The starting design is a 69-residue minibinder that lays its second helix against a ParB/Sulfiredoxin domain-containing protein from the Terrabacteria group.

Target sequence: MTDKNDKNAGSADEPGPVKWKTDPDKHDYPAAANYLSLIASPADAQNLADKLKQAEIEYFKAKDILRASRLHLLAMDNPHVRIDLVKVATGVALSPVLLVRGNIKAGLPAQIADGYHRVCASYHVSENTDIPARVIDL

Starting design: DFDFFDDDDDDDDEDVKELIRLIKKVEGVNTKDAKKILRLFKRLEKRMGIPREEFIESQKKSLRRQLLQ

A model of the two together, with the target as the first chain:
């Protein structure tokens, strides 16, 4: 069976696909470290950011990232979400997302260390958008 | 396979003309790219059931806010 049998649903209102860079931007790792330093020690935050540089890319749906992170969908008029939607509209690739896995037993949600607005923009395109992410465990 | 749905209806619309002008100013893009941006936002908000007038006012408000920052 080929994947072609599922393309039957390509209706007239389908927005274009989100394009993704192969690797996160260099500035994304310091941004992730800055965010993580609010919820871990600065040394631990830097260690996590360094691990993210070495992590493999995995794909997750936009809706699953938001749900696992317990984060709200930011509206399309949010200035940063709008910037990412403009990139989508004009064919500019987005940077992969940086994630820290949660822990169900500890009650810890996933963390979007970098890319929350890109997840929201992708969700507006389709809640099922496959998002490349570098993911680490604590 | 360009999908120019509603393009003919929008050419003379003063609200659409204003939106294109604002998008060009905010994003620093040409008319062609401004139309692509507007088309995407129109499709996404239409899927959410947002009435045309509410869509237009929401977009103007957002773009004007961006020009002020």
């Amino acid at each position: 069976m080929t994947d072609k049998n599922d393309k039957n649903a390509g209706s007239a209102d389908e927005p274009g696909p989100v394009k993704w860079k192969t690797d996160p931007d260099k500035h994304d790792y310091p941004a992730a470290a800055n965010y993580l330093s609010l919820i871990a020690s600065p040394a631990d935050a830097q260690n996590l950011a360094d691990k993210l540089k070495q992590a493999e890319i995995e794909y997750f749906k936009a809706k699953d990232i938001l749900r696992a992170s317990r984060l709200h969908l930011l509206a399309m008029d949010n200035p940063h979400v709008r910037i990412d939607l403009v990139k989508v509209a004009t064919g500019v690739a987005l940077s992969p997302v940086l994630l820290v896995r949660g822990n169900i037993k500890a009650g810890l949600p996933a963390q979007i260390a970098d890319g929350y607005h890109r997840v929201c923009a992708s969700y507006h395109v389709s809640e099922n958008t496959d998002i490349p992410a570098r993911v680490i465990d604590l | 396979d360009f999908d120019f749905f509603d393009d003919d209806d929008d050419d003379d619309d003063e609200d659409v003309k204003e939106l294109i002008r604002l998008i060009k100013k905010v994003e620093g893009v040409n008319t062609k790219d401004a139309k692509k941006i507007l088309r995407l936002f129109k499709r996404l908000e239409k899927r959410m059931g947002i009435p045309r007038e509410e869509f237009i006012e929401s977009q103007k408000k957002s773009l004007r806010r961006q020009l002020l920052q």

Along helix 2, the binder's I37, L40, F41 and L44 cover a largely nonpolar patch that includes target M76, L85, V86 and A89. From helix 1, E27 rests on target V86, while Q59 and L63 of helix 3 meet target R82.

All structures and effects on binding here are inferred by computation, not observed in experiments. Each variant makes substitutions in the best binder so far, called the parent sequence.

## D3W + E45V + L63D

What happens with D3W + E45V + L63D, spread over a loop and helices 2 and 3? Predicted affinity decreases sharply. In the parent sequence, D3 has no lasting target contact, E45 lies against target M76 and L63 against target R82. The variant cannot be placed reliably, so the contacts do not reveal which substitution is responsible.

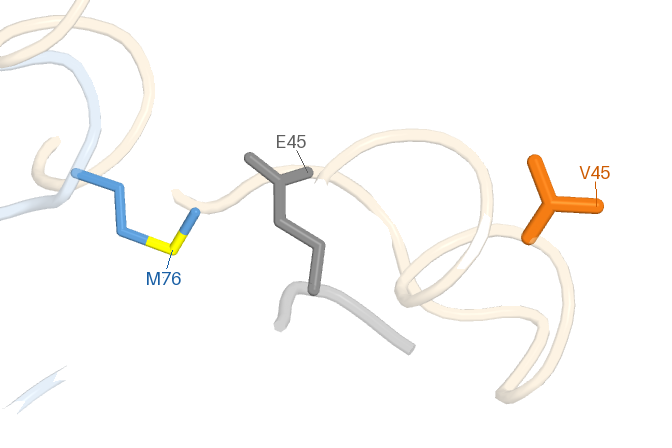
E45V is overlaid on the parent pose, with the old side chain gray, the new one orange and target M76 blue. These views use one predicted model apiece and draw its polar contacts as dashes; some don't hold up in repeat predictions, and the text doesn't count them.

## S62N

Does S62N, a small polar exchange in helix 3, matter? It does: predicted affinity increases, and this becomes the parent sequence. Serine grazes target D77 and R82, and asparagine grazes only R82. Elsewhere, binder L40 gains contact with target L85 and binder R43 with target P15, so the benefit may be indirect, through the seating of helix 2.

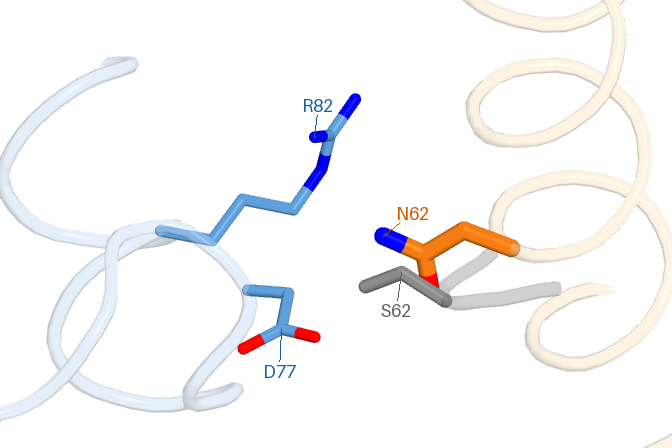
S62N is shown beside target D77 and R82.

## L40E

How does L40E in helix 2 fare? It brings a large decrease in predicted affinity. The leucine nestles among target P15, L85, V88 and A89, all nonpolar, whereas the variant has no dependable pose. A likely reason is that glutamate would shed water here without finding a compensating charge.

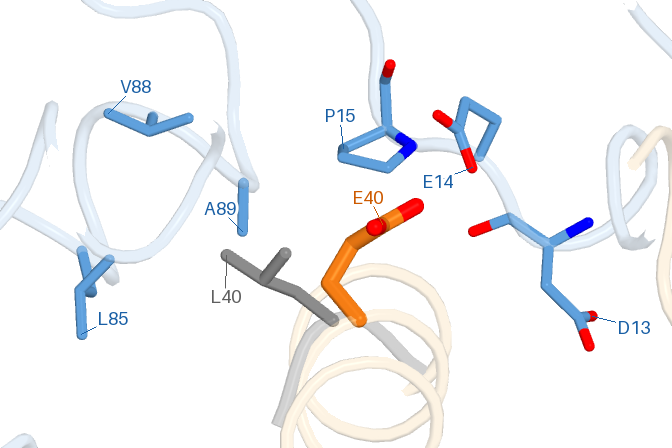
L40E is overlaid on the parent pose near target P15, L85, V88 and A89.

## K36I + L63V

What about K36I + L63V, in helices 2 and 3? Predicted affinity decreases steeply. The original lysine only brushes target A89, and the leucine target R82, yet the variant finds no convincing pose. Such light contacts explain little, though both new residues branch at the beta carbon, which can destabilize a helix.

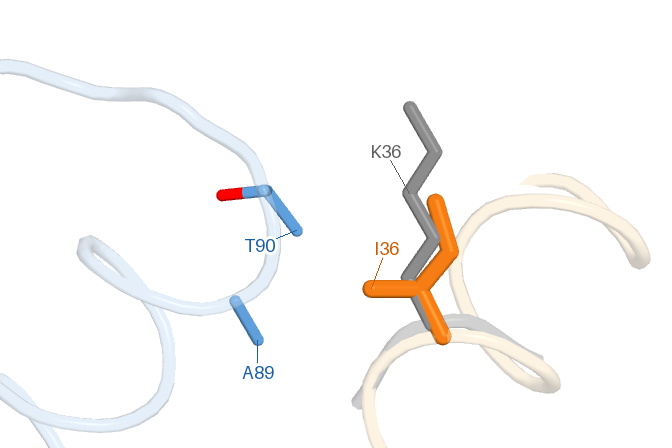
K36I is overlaid on the parent pose beside target A89 and T90.

## L40F + L44F + E45I

How does helix 2 take L40F + L44F + E45I? The decrease in predicted affinity is large. Binder L40 normally fills its nonpolar site, L44 meets target M76, L85 and H124, and binder E45 also touches that methionine. No reliable pose emerges afterward. Rigid rings may be too bulky for the leucine sites, although E45I could contribute.

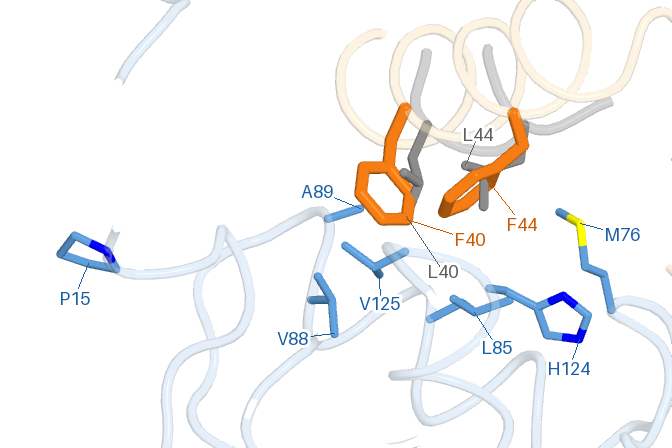
L40F + L44F is shown among target P15, M76, L85, V88 and H124.

## F41Y + R43F + Q59T

Where does F41Y + R43F + Q59T lead? Predicted affinity decreases greatly, and the binder shifts. In helix 2, F41 sits firmly on target R82 and L85, which the tyrosine only skims. R43F keeps contact with target P15 but trades a salt bridge to target E14 for simple packing. In helix 3, Q59T loses a hydrogen bond to target R82. Any of these losses could matter.

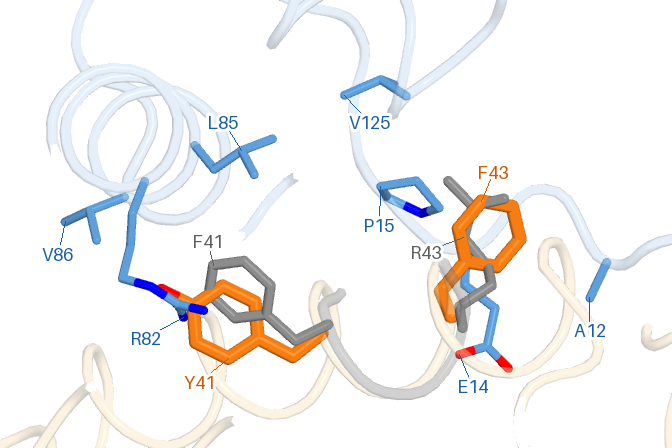
F41Y + R43F is shown with target E14, P15, R82, L85 and V86.

## D33I + I37M + L40V

What follows from D33I + I37M + L40V, on successive turns of helix 2? Predicted affinity decreases markedly. Before substitution, these side chains cover a strip that includes target L85, V86, A89 and T90, and afterward the binder's placement is uncertain. All the replacements are hydrophobic, which suggests that greasiness alone does not satisfy this surface.

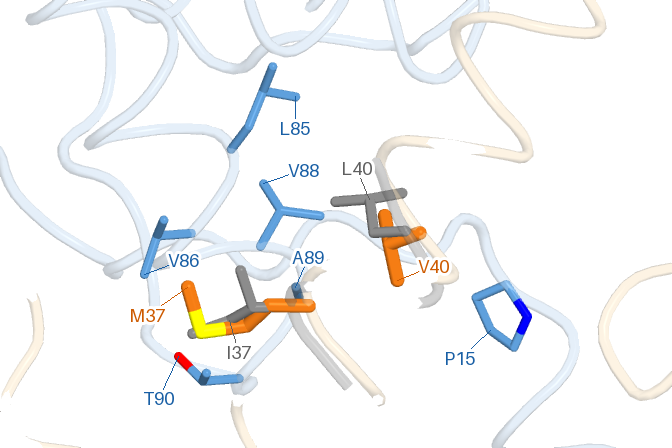
I37M + L40V is shown against target L85, V86, V88, A89 and T90.

## R47N + L63Q

What do the amides of R47N + L63Q do? They decrease predicted affinity. R47 in helix 2 donates a hydrogen bond to the backbone of target V125, which asparagine seems too short to reach. In helix 3, Q63 grazes target R82 much as leucine does. The pose also moves and binder R43 leaves target P15, so the missing bond may be only part of the cause.

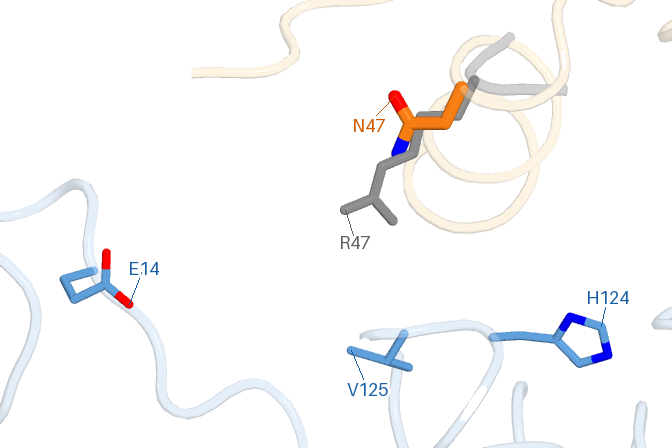
R47N is shown near target E14, H124 and V125.

## R47K + Q66M

And R47K + Q66M? Predicted affinity increases, and both substitutions join S62N in the parent sequence. Lysine, long and positive like arginine, preserves the bond to the backbone of target V125. In helix 3, methionine settles against target R82, which glutamine hardly reaches. Binder F41 gains contact with target M76, while binder Q59 loses its bond to target R82. Added packing plausibly helps, but neither substitution is tested alone.

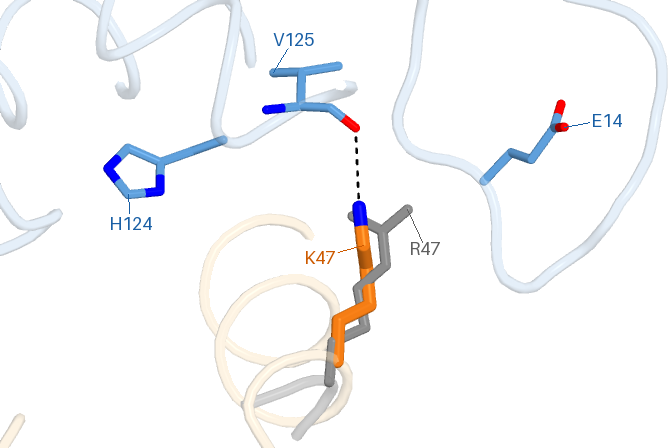
R47K is shown near target E14, H124 and V125.

## D33S + K36I + E45Q

Which way does D33S + K36I + E45Q in helix 2 go? There is a large decrease in predicted affinity. The new isoleucine rests on target A89, but binder I37 loses that same contact. Meanwhile, D33S loosens the contact with target T90, and E45Q lets go of target M76. A new hydrophobic contact apparently fails to repay the losses around it.

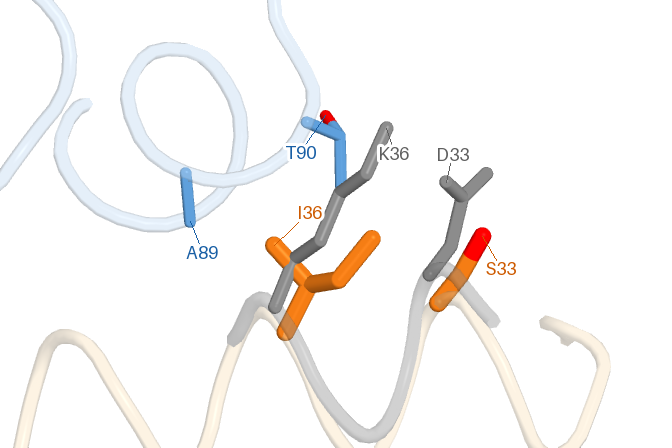
D33S + K36I is shown beside target A89 and T90.

## F41Y + L44H

How does the middle of the interface respond to F41Y + L44H? Predicted affinity decreases sharply. Together, binder F41 and L44 cover target M76, R82, L85 and H124, and the variant has no trustworthy pose. Both substitutions add polar atoms, which may be costly to bury here.

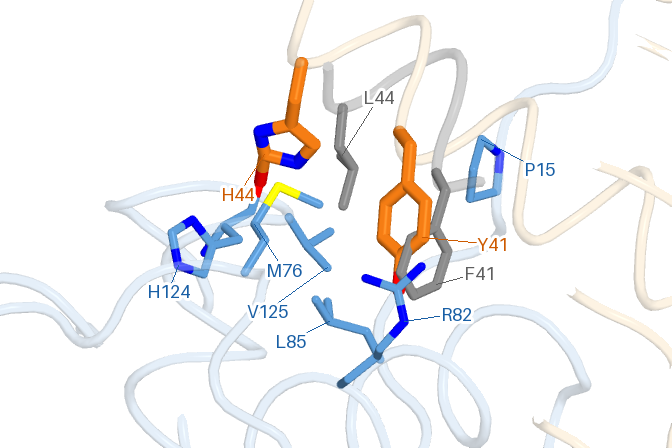
F41Y + L44H is shown among target M76, R82, L85 and H124.

## F41Y

What does F41Y do alone? Predicted affinity is essentially unchanged, and the parent sequence keeps phenylalanine. Tyrosine retains the packing against target M76, R82 and L85 and adds a hydrogen bond to the backbone of that methionine, perhaps just repaying the hydroxyl's lost water. The earlier decreases involving F41Y therefore probably arise from its companions, or from the combinations.

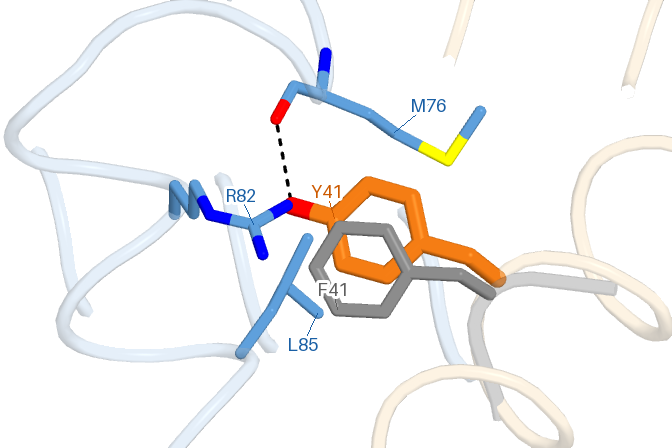
F41Y is shown with target M76, R82 and L85.

## I37V + F41I + R43K

What comes of I37V + F41I + R43K, which alters no charges? Predicted affinity decreases substantially. I37V holds target V86 and A89 but loses T90. F41I holds target L85 but loses M76 and R82. R43K adds target P15 to its contacts with D13 and E14, and binder Q59 regains its bond to target R82. The smaller hydrophobic footprint seems to outweigh these gains.

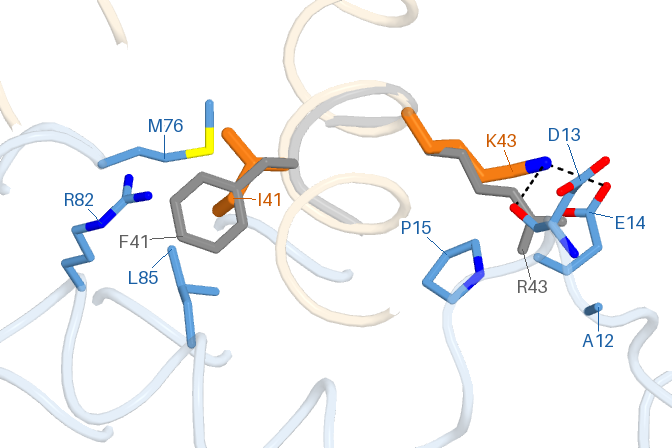
F41I + R43K is shown with target D13, E14, P15, M76, R82 and L85.

## E27L

What is the effect of E27L in helix 1? A steep decrease in predicted affinity follows. Leucine still touches target V86 but cannot replace glutamate's salt bridge to target R82. Nearby contacts rearrange: binder M48 replaces F41 on target M76, and binder Q59 and N62 engage target R82 as binder M66 withdraws. The negative charge appears important.

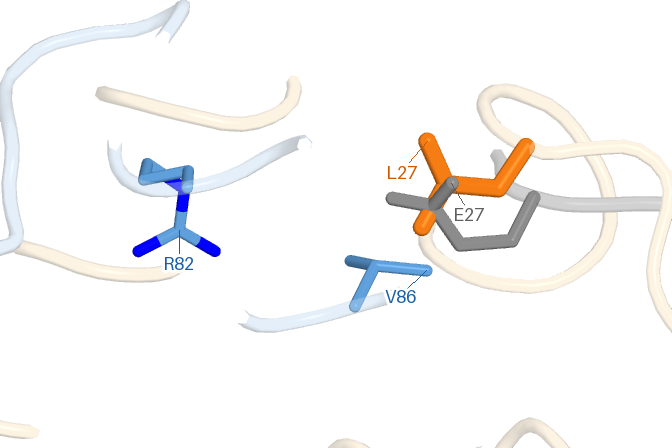
E27L is shown beside target R82 and V86.

## E27D + M48K + Q59E

How does E27D + M48K + Q59E, with a substitution in each helix, compare? Predicted affinity increases, and all three enter the parent sequence. Aspartate keeps the salt bridge to target R82 and the contact with target V86. Q59E turns a glancing contact with that arginine into another salt bridge, while binder position 48 stays at the fringe of target M76. Binder R65 also pairs with target D77, although binder E45 leaves target M76. Better charge pairing is a plausible explanation, with no single substitution isolated.

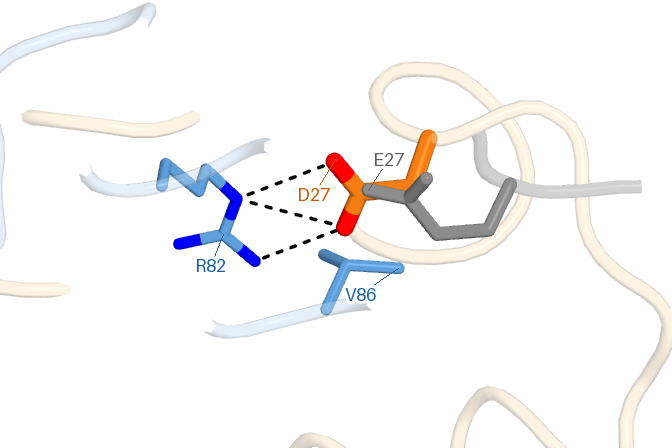
E27D is shown beside target R82 and V86.

## V26A + K60M

Does V26A + K60M, in helices 1 and 3, make a difference? Predicted affinity decreases greatly. Binder V26 scarcely reaches target R82 and binder K60 has no persistent target contact, yet the variant cannot be positioned with confidence. The contacts do not explain this, and an effect on the binder's own fold is only a possibility.

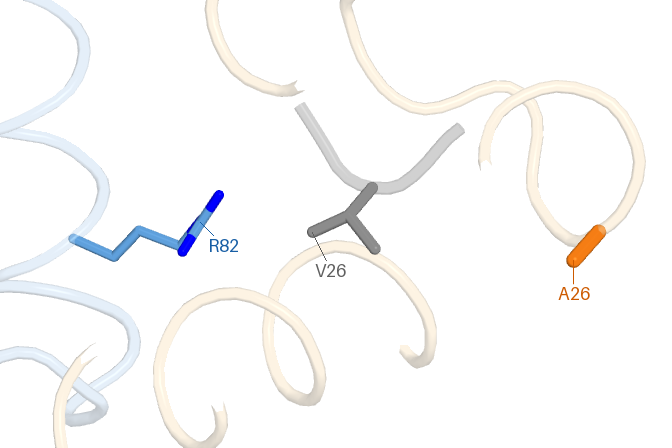
V26A is overlaid on the parent pose near target R82.

## F41I

What does F41I do by itself? It decreases predicted affinity. Where the ring presses on target M76, R82 and L85, isoleucine only brushes M76 and L85. Binder E45 returns to target M76, but binder R65 loses its salt bridge to target D77. Since tyrosine is tolerated here, the site seems to prefer the reach and flat face of an aromatic ring.

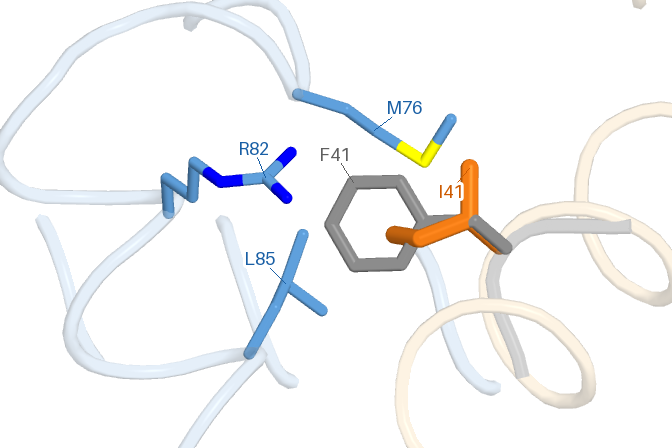
F41I is shown with target M76, R82 and L85.

## The final design and what the target favors

The best design carries E27D + R47K + M48K + Q59E + S62N + Q66M. Its predicted affinity is far higher than that of the starting design, and its interface is modelled with confidence.

Final sequence: DFDFFDDDDDDDDEDVKELIRLIKKVDGVNTKDAKKILRLFKRLEKKKGIPREEFIESEKKNLRRMLLQ

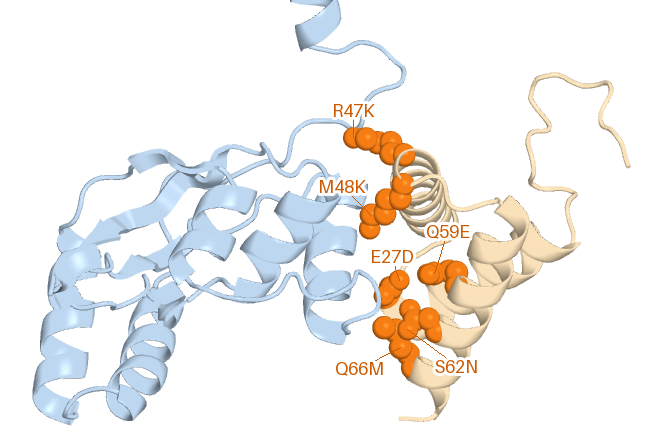
The final complex shows the target in pale blue and the binder in pale orange, with side chains that differ from the start as orange spheres.

The predictions favor a closely fitted hydrophobic face on binder helix 2: I37 against target V86 and A89, leucines at binder positions 40 and 44, and an aromatic ring at 41 spanning target M76, R82 and L85. Around it, they favor acidic side chains at binder positions 27 and 59 and a methionine at 66, all engaging target R82. A long hydrogen bond donor at binder position 47 reaches the backbone of target V125, binder R65 pairs with target D77, and asparagine at binder position 62 helps, perhaps indirectly.

They argue against a negative charge at binder position 40, trading the ring at 41 for isoleucine, and removing the acid at 27. Less certainly, because the substitutions come in groups, they also disfavor resizing the side chains at 37, 40 and 44 or making 44 polar. Overall, the predictions favor a snug nonpolar center with complementary charges along its rim.